# Designing a minibinder against a lactococcin 972 family bacteriocin

The target was a lactococcin 972 family bacteriocin from Actinomycetaceae.

Target sequence: MVLPAQATTTSDNPVPSTTQSEITDDQIQPAWLAYGPLKQYPVEGGTWEYGFWNARVRSYYTVGRCHGSTVRMDNRTKESIRTKAHQKSVAELWAVQHPWAKDRYNYWICK

Starting binder sequence: QNITFSSRDRRRLMRLLEKLLREYQPKIAEARREAREESGGGASEEDLDESNEAVRAVFLEFYRQQQRIIQRAAEEAQQ

In silico complex, binder last:
């Protein structure tokens, strides 16, 4: 499935190469939302999954100790509840792509 | 992105996108509810979003509309 990102003009800029990668949701421009799901394995352990897909910016974290996660979209912030070991923490916000989008994703360990 | 938007064009684009999101939230919810009934009530939202044809179709349509709005705004900003 190819969904071209059309925020880019066709006349005066390098064309984003959406046809050169296998993408289920179209992403354009580094300054826009981070297309997900993206996965990392923090030094604190576990699996951190984050990014923008299916109309939400998301931060999910699963680890063998008390933890949580956070997402920020523009001026909005969502923080998960304190989450038990081995359960997935959930932080999500409804979002749309736009040229000035600012998304930020974090995970954390309970004190 | 090299397109320069006036303050008015930027506000208009943001209003259109926010309206689109508000329109699609209930459509997504309804599609999920119907899909959950079809599956006997056991499937998670994540499972439905990924595997259920009707739910995926609503997300795809949302994405297409989002891109159309952005593309039109970008074309108008270039005039």
């Amino acid at each position: 499935m190819v969904l071209p990102a059309q925020a880019t003009t066709t006349s005066d800029n390098p064309v984003p190469s959406t046809t050169q990668s296998e993408i289920t949701d179209d992403q354009i421009q580094p300054a826009w939302l981070a297309y997900g799901p993206l996965k990392q394995y923090p030094v604190e352990g576990g699996t951190w999954e984050y990014g923008f897909w299916n109309a939400r910016v998301r931060s999910y974290y699963t680890v063998g100790r008390c933890h949580g996660s956070t997402v920020r979209m523009d001026n909005r912030t969502k923080e998960s509840i304190r989450t038990k070991a081995h359960q997935k923490s959930v932080a999500e916000l409804w979002a749309v792509q736009h040229p000035w989008a600012k998304d930020r994703y974090n995970y954390w360990i309970c004190k | 992105q090299n397109i320069t938007f006036s303050s008015r064009d930027r506000r208009r684009l943001m209003r259109l996108l926010e309206k689109l999101l508000r329109e699609y939230q209930p459509k997504i919810a309804e599609a999920r509810r119907e899909a959950r009934e079809e599956s006997g009530g056991g499937a998670s939202e994540e499972d439905l979003d990924e595997s259920n044809e009707a739910v995926r179709a609503v997300f795809l349509e949302f994405y297409r509309q989002q891109q159309r709005i952005i593309q039109r705004a970008a074309e108008e900003a270039q005039q």

All structures and binding effects described here were computed, and none was measured.

## Helices 1 and 3 along the target's Trp94–Trp100 stretch

The binder mutant Arg10→Ile + Leu21→Val + Arg32→Tyr was predicted to be a far poorer binder than the starting design, which remained the parent sequence. In the parent's helix 1, Arg10 lay against target Trp100, Leu21 covered target Trp94, Ala95 and Val96, and Arg32 sat near the similarly charged target Arg56. The mutant could not be placed reliably on the target. Shorter side chains at 10 and 21 may have cost packing, but the substitutions could not be judged separately.

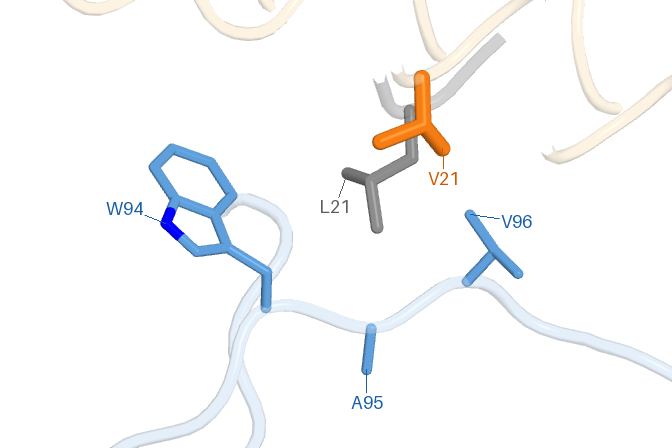
Leu21→Val overlaid on the parent's pose, with the old side chain in gray, the new one in orange and target Trp94, Ala95 and Val96 in blue. Throughout, dashed lines are the polar contacts of just the one model drawn; the text follows the consensus of the predictions, so the two can differ.

Set against the parent sequence, Gln66→Arg was predicted to underperform by a wide margin. Gln66, in binder helix 3, rested on target Val96 and Gln97 and hydrogen-bonded to the Gln97 backbone. Arginine is longer and charged, and perhaps could not reproduce that geometry, although its position was uncertain.

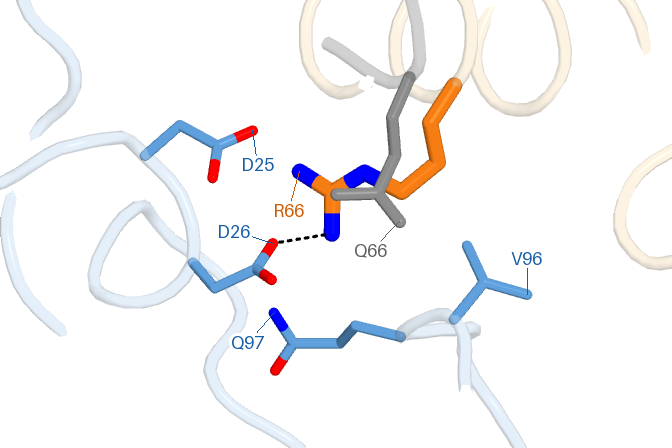
Gln66→Arg with target Asp25, Asp26, Val96 and Gln97.

Modeling suggested that Met14→Glu greatly loosened binding relative to the parent sequence. The flexible, nonpolar methionine in helix 1 had fitted against the rings of target His98 and Trp100. No dependable complex emerged for the mutant, plausibly because a carboxylate is costly to withdraw from water into such a site.

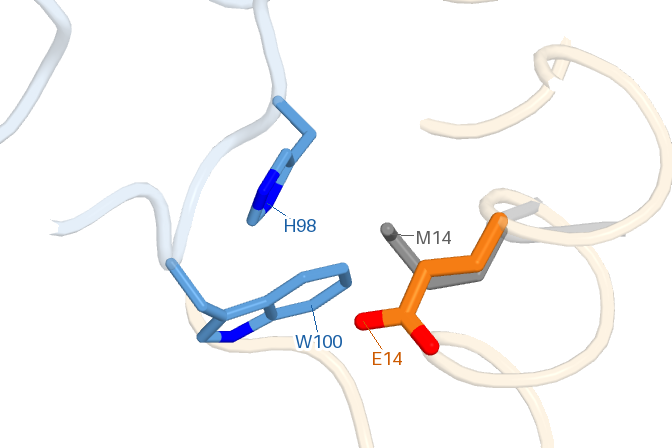
Met14→Glu overlaid on the parent's pose, beside target His98 and Trp100.

Gln25→Glu behaved in the predictions as a severely compromised binder compared with its parent. Gln25, farther along binder helix 1, had leaned on target Trp94, and the mutant had no well-defined placement. Because glutamate has nearly the shape of glutamine, the likely cause was the negative charge or the loss of the amide's hydrogen-bond donor.

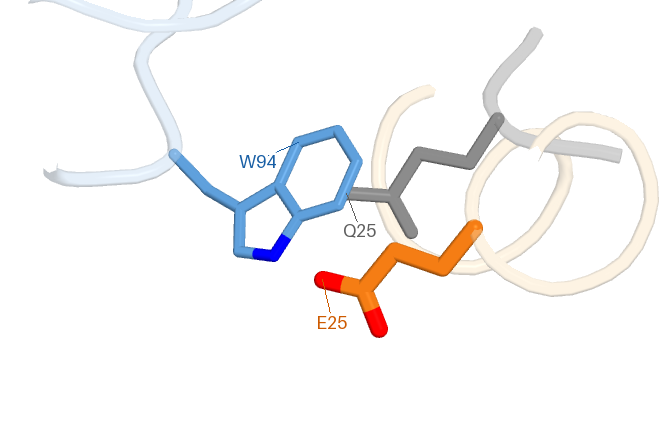
Gln25→Glu beside target Trp94.

## Polar side chains of helices 2 and 3

Asp49→Thr fell far below the parent sequence in predicted binding. Asp49, in binder helix 2, only grazed target Asn54 and Arg58, and the mutant's contacts could not be established. Such light contact did not explain so large a loss, although attraction between the carboxylate and the target's arginine may have mattered.

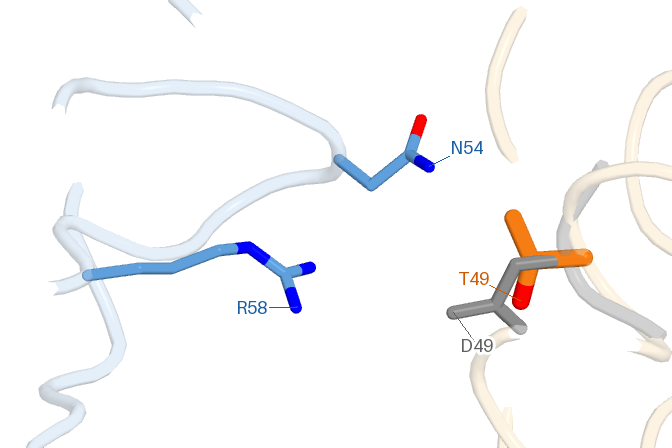
Asp49→Thr overlaid on the parent's pose, near target Asn54 and Arg58.

The calculations indicated that Gln66→Leu weakened binding sharply relative to the parent sequence. Leucine offered nonpolar surface for target Val96, but its side chain could not hydrogen-bond to the backbone of target Gln97, and no trustworthy arrangement was found. Together with the arginine result, this suggested that the site needed both the size and the polarity of glutamine.

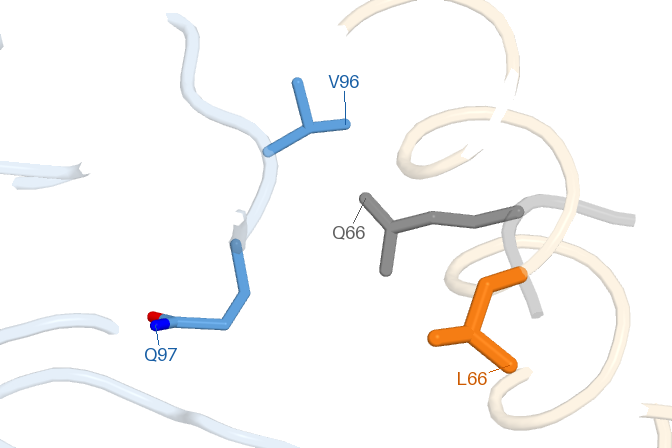
Gln66→Leu with target Val96 and Gln97.

## The binder's N-terminal region and the target's Trp100 loop

Arg10→Phe + Met14→Pro + Arg32→Trp was computed to be a much weaker binder than the parent sequence. Binder Arg10 and Met14 had both touched target Trp100, with Met14 also meeting target His98, while binder Arg32 lay near target Arg56. How the mutant would sit was unclear. Proline lacks the backbone NH that a helix needs and may have distorted helix 1, but it was not tested alone.

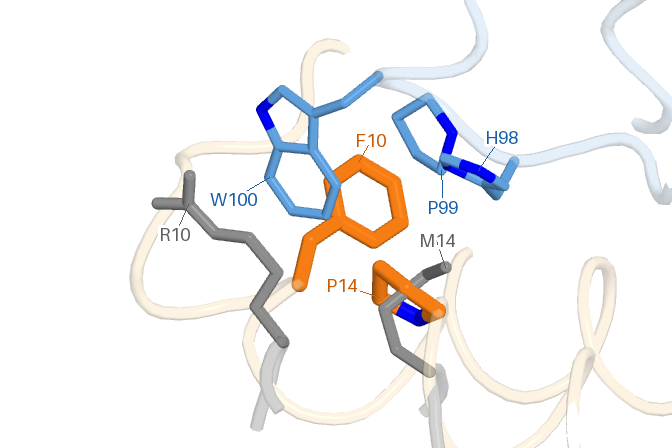
Met14→Pro and Arg10→Phe with target His98, Pro99 and Trp100.

Compared with the parent sequence, Leu13→Phe was predicted to perform far worse. The leucine in helix 1 had nestled against target Pro99 and Trp100, whereas the mutant found no convincing fit. Phenylalanine preserved the hydrophobic character, so its larger, rigid ring was probably the difficulty.

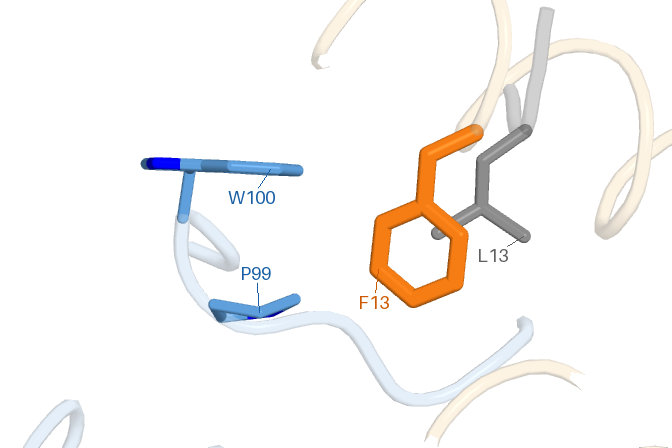
Leu13→Phe beside target Pro99 and Trp100.

The modeled complex suggested that Gln1→Asn left binding essentially unchanged, and the parent sequence was retained. The binder shifted on the target, but neither amide made a lasting contact from the N-terminal loop, consistent with a position outside the interface.

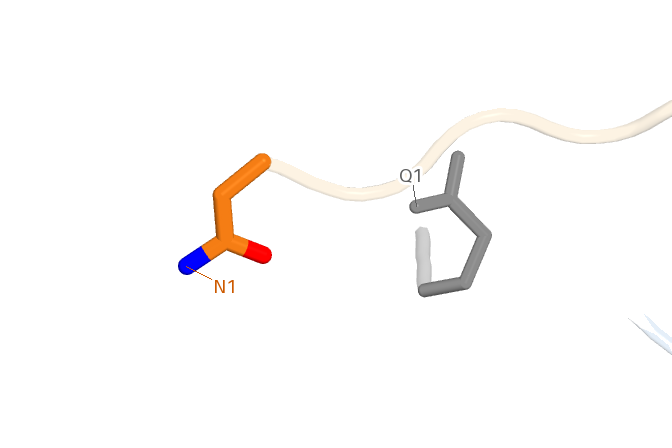
Gln1→Asn with the parent overlaid on the mutant's pose and no target residue near enough to draw.

## The surface around target Asn54 and Gln97

Phe59→Leu behaved as an improved binder in the predictions and became the new parent sequence. In binder helix 3, phenylalanine had contacted target Asn54 and Ala55, whereas leucine touched only Asn54. The binder also repositioned. Its Arg32 gained a hydrogen bond to the backbone of target Asn54, and its Glu45 formed a salt bridge with target Arg58 while approaching the similarly charged target Glu92. Binder Leu21 lost contact with target Val96. A smaller but still hydrophobic side chain may have let the helices settle where polar contacts formed more readily.

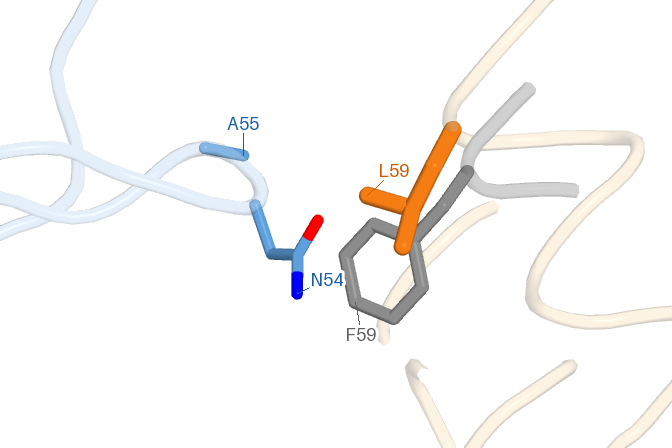
Phe59→Leu with target Asn54 and Ala55.

Against this new parent, Thr4→Val + Asn52→Asp + Gln66→Arg was predicted to underperform heavily. Binder Thr4 and Asn52 lay in loops without persistent target contacts, while Gln66 still met target Val96 and bonded to the target's Gln97 backbone. The mutant's placement was unresolved. Suspicion fell on position 66, although this combination could not establish the cause.

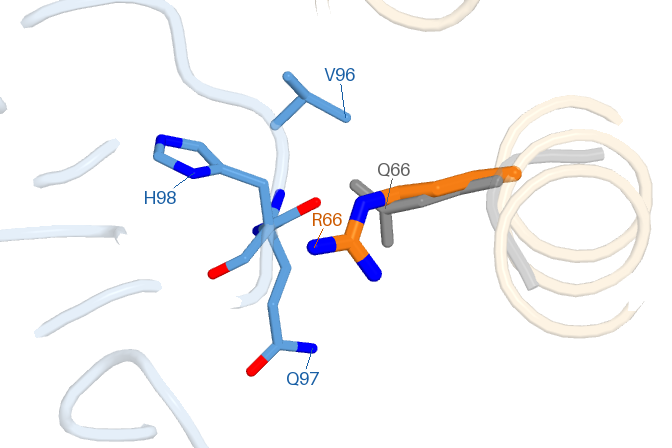
Gln66→Arg from the triple mutant, overlaid on the parent's pose near target Val96, Gln97 and His98.

Modeling suggested that Gln66→Arg alone, made in the Leu59 parent, greatly loosened binding. With the glutamine that had engaged target Val96 and Gln97 replaced, again no reliable complex was obtained. The arginine was therefore sufficient for a large predicted loss without either loop substitution.

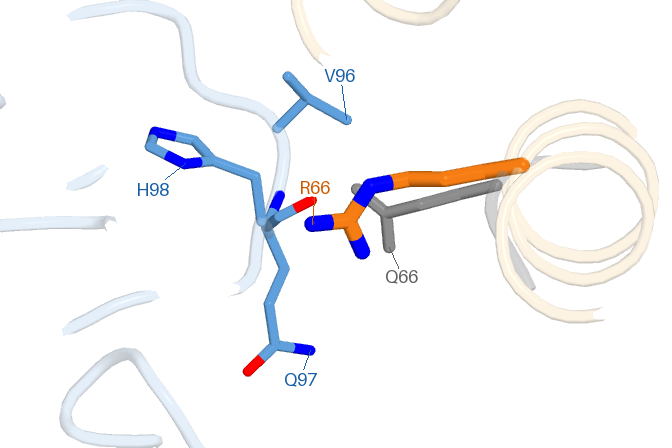
Gln66→Arg alone, overlaid on the parent's pose near target Val96, Gln97 and His98.

Ala29→Leu + Asp49→Glu + Arg68→Glu was predicted to be a better binder than the parent sequence, and all three substitutions were carried forward with Leu59. In helix 1, Ala29 had scarcely reached target Trp94, whereas leucine packed against it. In helix 2, Asp49 had by now been contacting target Asn54 and forming a salt bridge with target Arg58. The longer glutamate kept these and added a salt bridge with target Arg56. Position 68, in helix 3, made no steady target contact with either side chain.

The binder moved again. Its Leu21 regained target Val96, its own Arg56 hydrogen-bonded to target Asn54, and its Ile70 reached target Gln97. Binder Arg32 lost its bond to the target's Asn54 backbone but also moved away from the positive target Arg58, and binder Glu45 lost a salt bridge with target Arg56. Fuller coverage of the tryptophan and a longer reach toward the arginines were both plausible benefits, but no substitution could be credited individually.

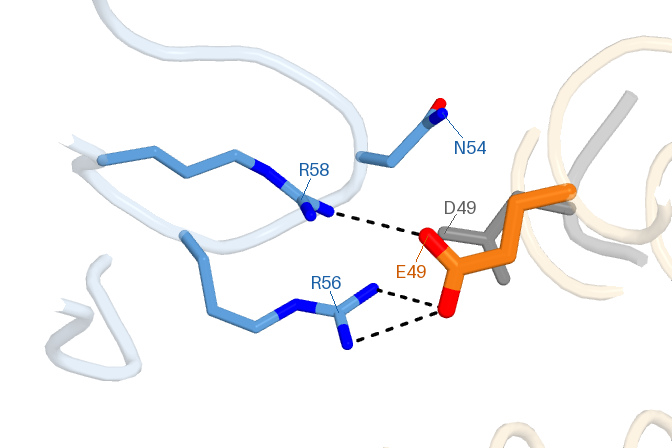
Asp49→Glu with target Asn54, Arg56 and Arg58.

## The nonpolar faces of helices 1 and 3 and their polar neighbors

Leu59→Gln + Phe62→Glu + Ile70→Tyr ranked far below the updated parent sequence in predicted binding. Along binder helix 3, Leu59 had contacted target Asn54, Phe62 had covered target Ala55 and Val96, and Ile70 had met target Trp32 and Gln97. The mutant could not be positioned with any certainty. Adding polarity, charge and bulk together probably disrupted this nonpolar face, though each substitution's share was unknown.

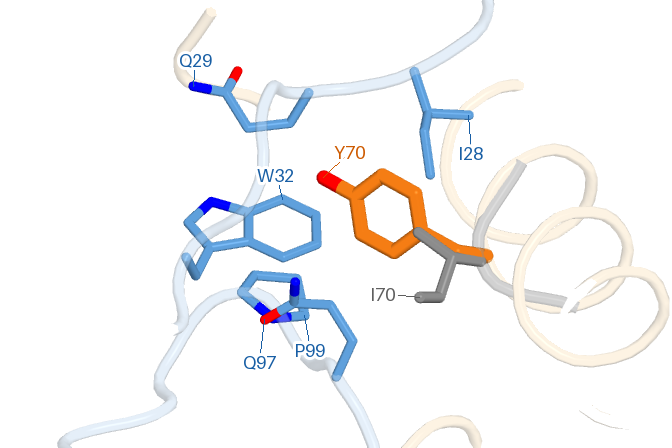
Ile70→Tyr overlaid on the parent's pose, among target Ile28, Gln29, Trp32, Gln97 and Pro99.

The calculations suggested that Arg10→Phe + Leu21→Phe + Glu46→Arg bound much more loosely than the parent sequence. Binder Arg10 had rested on target Trp100, Leu21 on target Trp94, Ala95 and Val96, and Glu46 in helix 2 had paired with target Lys88. No credible new contacts could be assigned. Charge reversal opposite the lysine or crowding by either new ring might have been responsible.

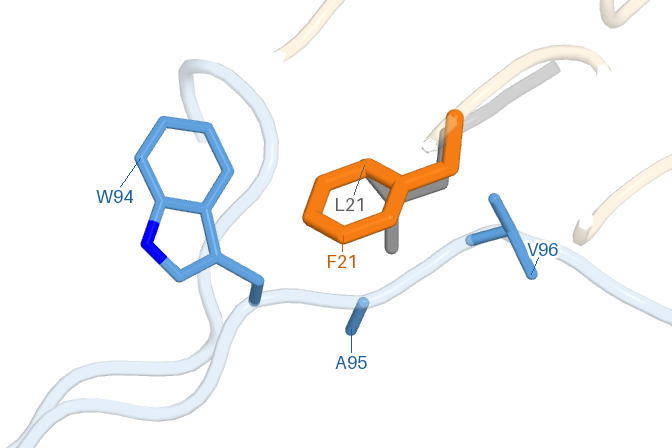
Leu21→Phe overlaid on the parent's pose, beside target Trp94, Ala95 and Val96.

Gln25→Lys was predicted to bind about as well as the parent sequence and was not adopted. The binder shifted, but lysine lay against target Trp94 as glutamine had. The contrast with glutamate, although that was tested in an earlier parent, suggested that the electron-rich indole tolerated a neutral or positive neighbor better than a negative one.

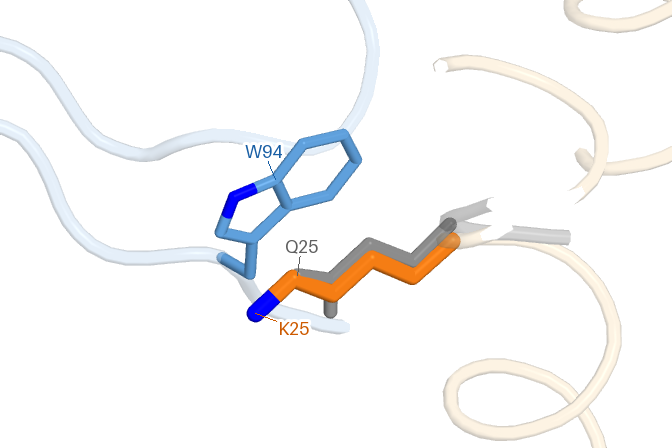
Gln25→Lys beside target Trp94.

Gln66→Arg, now made in the parent carrying four substitutions, was predicted to fall far short of it. This time the mutant's contacts could be seen. Arginine gave up target Val96 and Gln97, including the backbone hydrogen bond, and lay against target Phe52. In the shifted complex, binder Arg10 reached target Ile23 and binder Tyr63 met target Phe52. However, binder Leu21, Phe62 and Ile70 lost target Val96, Ala55 and Trp32, respectively. The new contacts apparently did not compensate, suggesting that glutamine helped hold both helices in register.

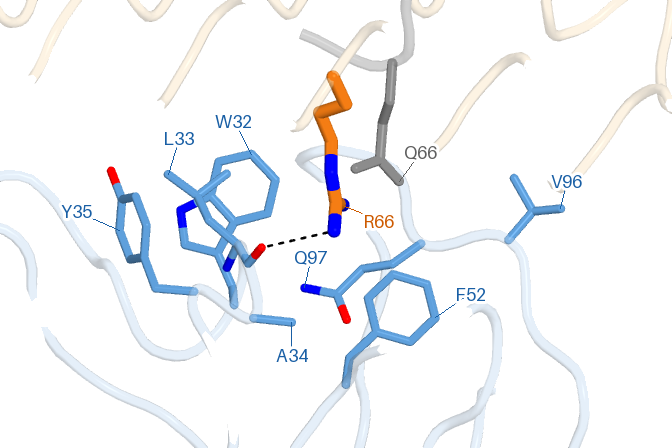
Gln66→Arg with target Trp32, Leu33, Ala34, Tyr35, Phe52, Val96 and Gln97.

Modeling indicated that Glu49→Ala + Leu59→Thr + Leu60→Arg greatly weakened binding relative to the parent sequence. Binder Glu49 had paired with target Arg56 and Arg58 and, like Leu59, touched target Asn54, while binder Leu60 had no stable target contact. The mutant's binding geometry remained uncertain. Removal of the carboxylate, reduced packing at 59 or disturbance of the binder's own fold by arginine could each have contributed.

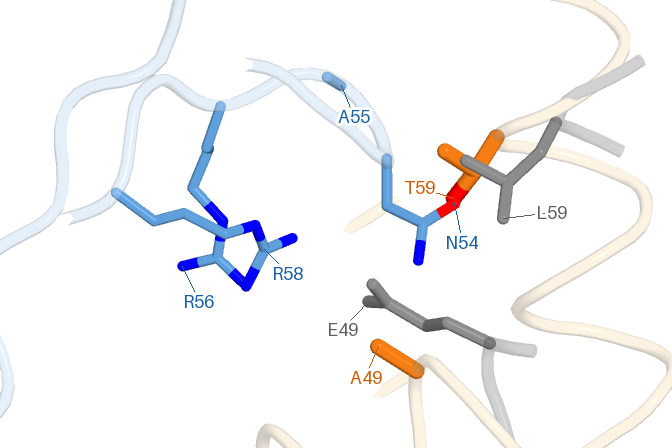
Glu49→Ala and Leu59→Thr overlaid on the parent's pose, with target Asn54, Ala55, Arg56 and Arg58.

## The interface as a whole

The best design carried Ala29→Leu + Asp49→Glu + Phe59→Leu + Arg68→Glu. It was predicted to bind far better than the starting design, and its interface was modeled with confidence.

Final binder sequence: QNITFSSRDRRRLMRLLEKLLREYQPKILEARREAREESGGGASEEDLEESNEAVRAVLLEFYRQQQEIIQRAAEEAQQ

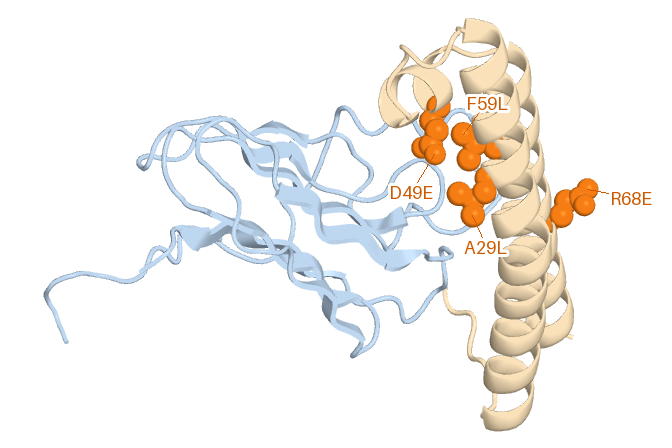
The whole final complex, with the target in pale blue, the binder in pale orange and the side chains that differ from the start as orange spheres.

The predictions favored a closely fitted, largely nonpolar surface along the target's Trp94–Trp100 stretch. Binder Phe5, Arg10, Leu13 and Met14 gathered around target Trp100, and binder Leu17 spanned target Val96 and His98. Binder Leu21, Gln25, Ile28 and Leu29 covered target Trp94, with lysine also tolerated at 25. On helix 3, the favored design had leucine in place of phenylalanine at 59, hydrophobic Phe62 and Ile70, and glutamine at 66 to bond with the target's Gln97 backbone. On helix 2, it set acidic Glu46 against target Lys88 and Glu49 against target Arg56 and Arg58.

The single substitutions that the predictions disfavored were phenylalanine at 13, glutamate at 14 or 25, threonine at 49, and arginine or leucine at 66. Proline within helix 1, charge reversal at 46 and polar replacements on the nonpolar face of helix 3 also appeared best avoided, although that evidence came only from combined substitutions.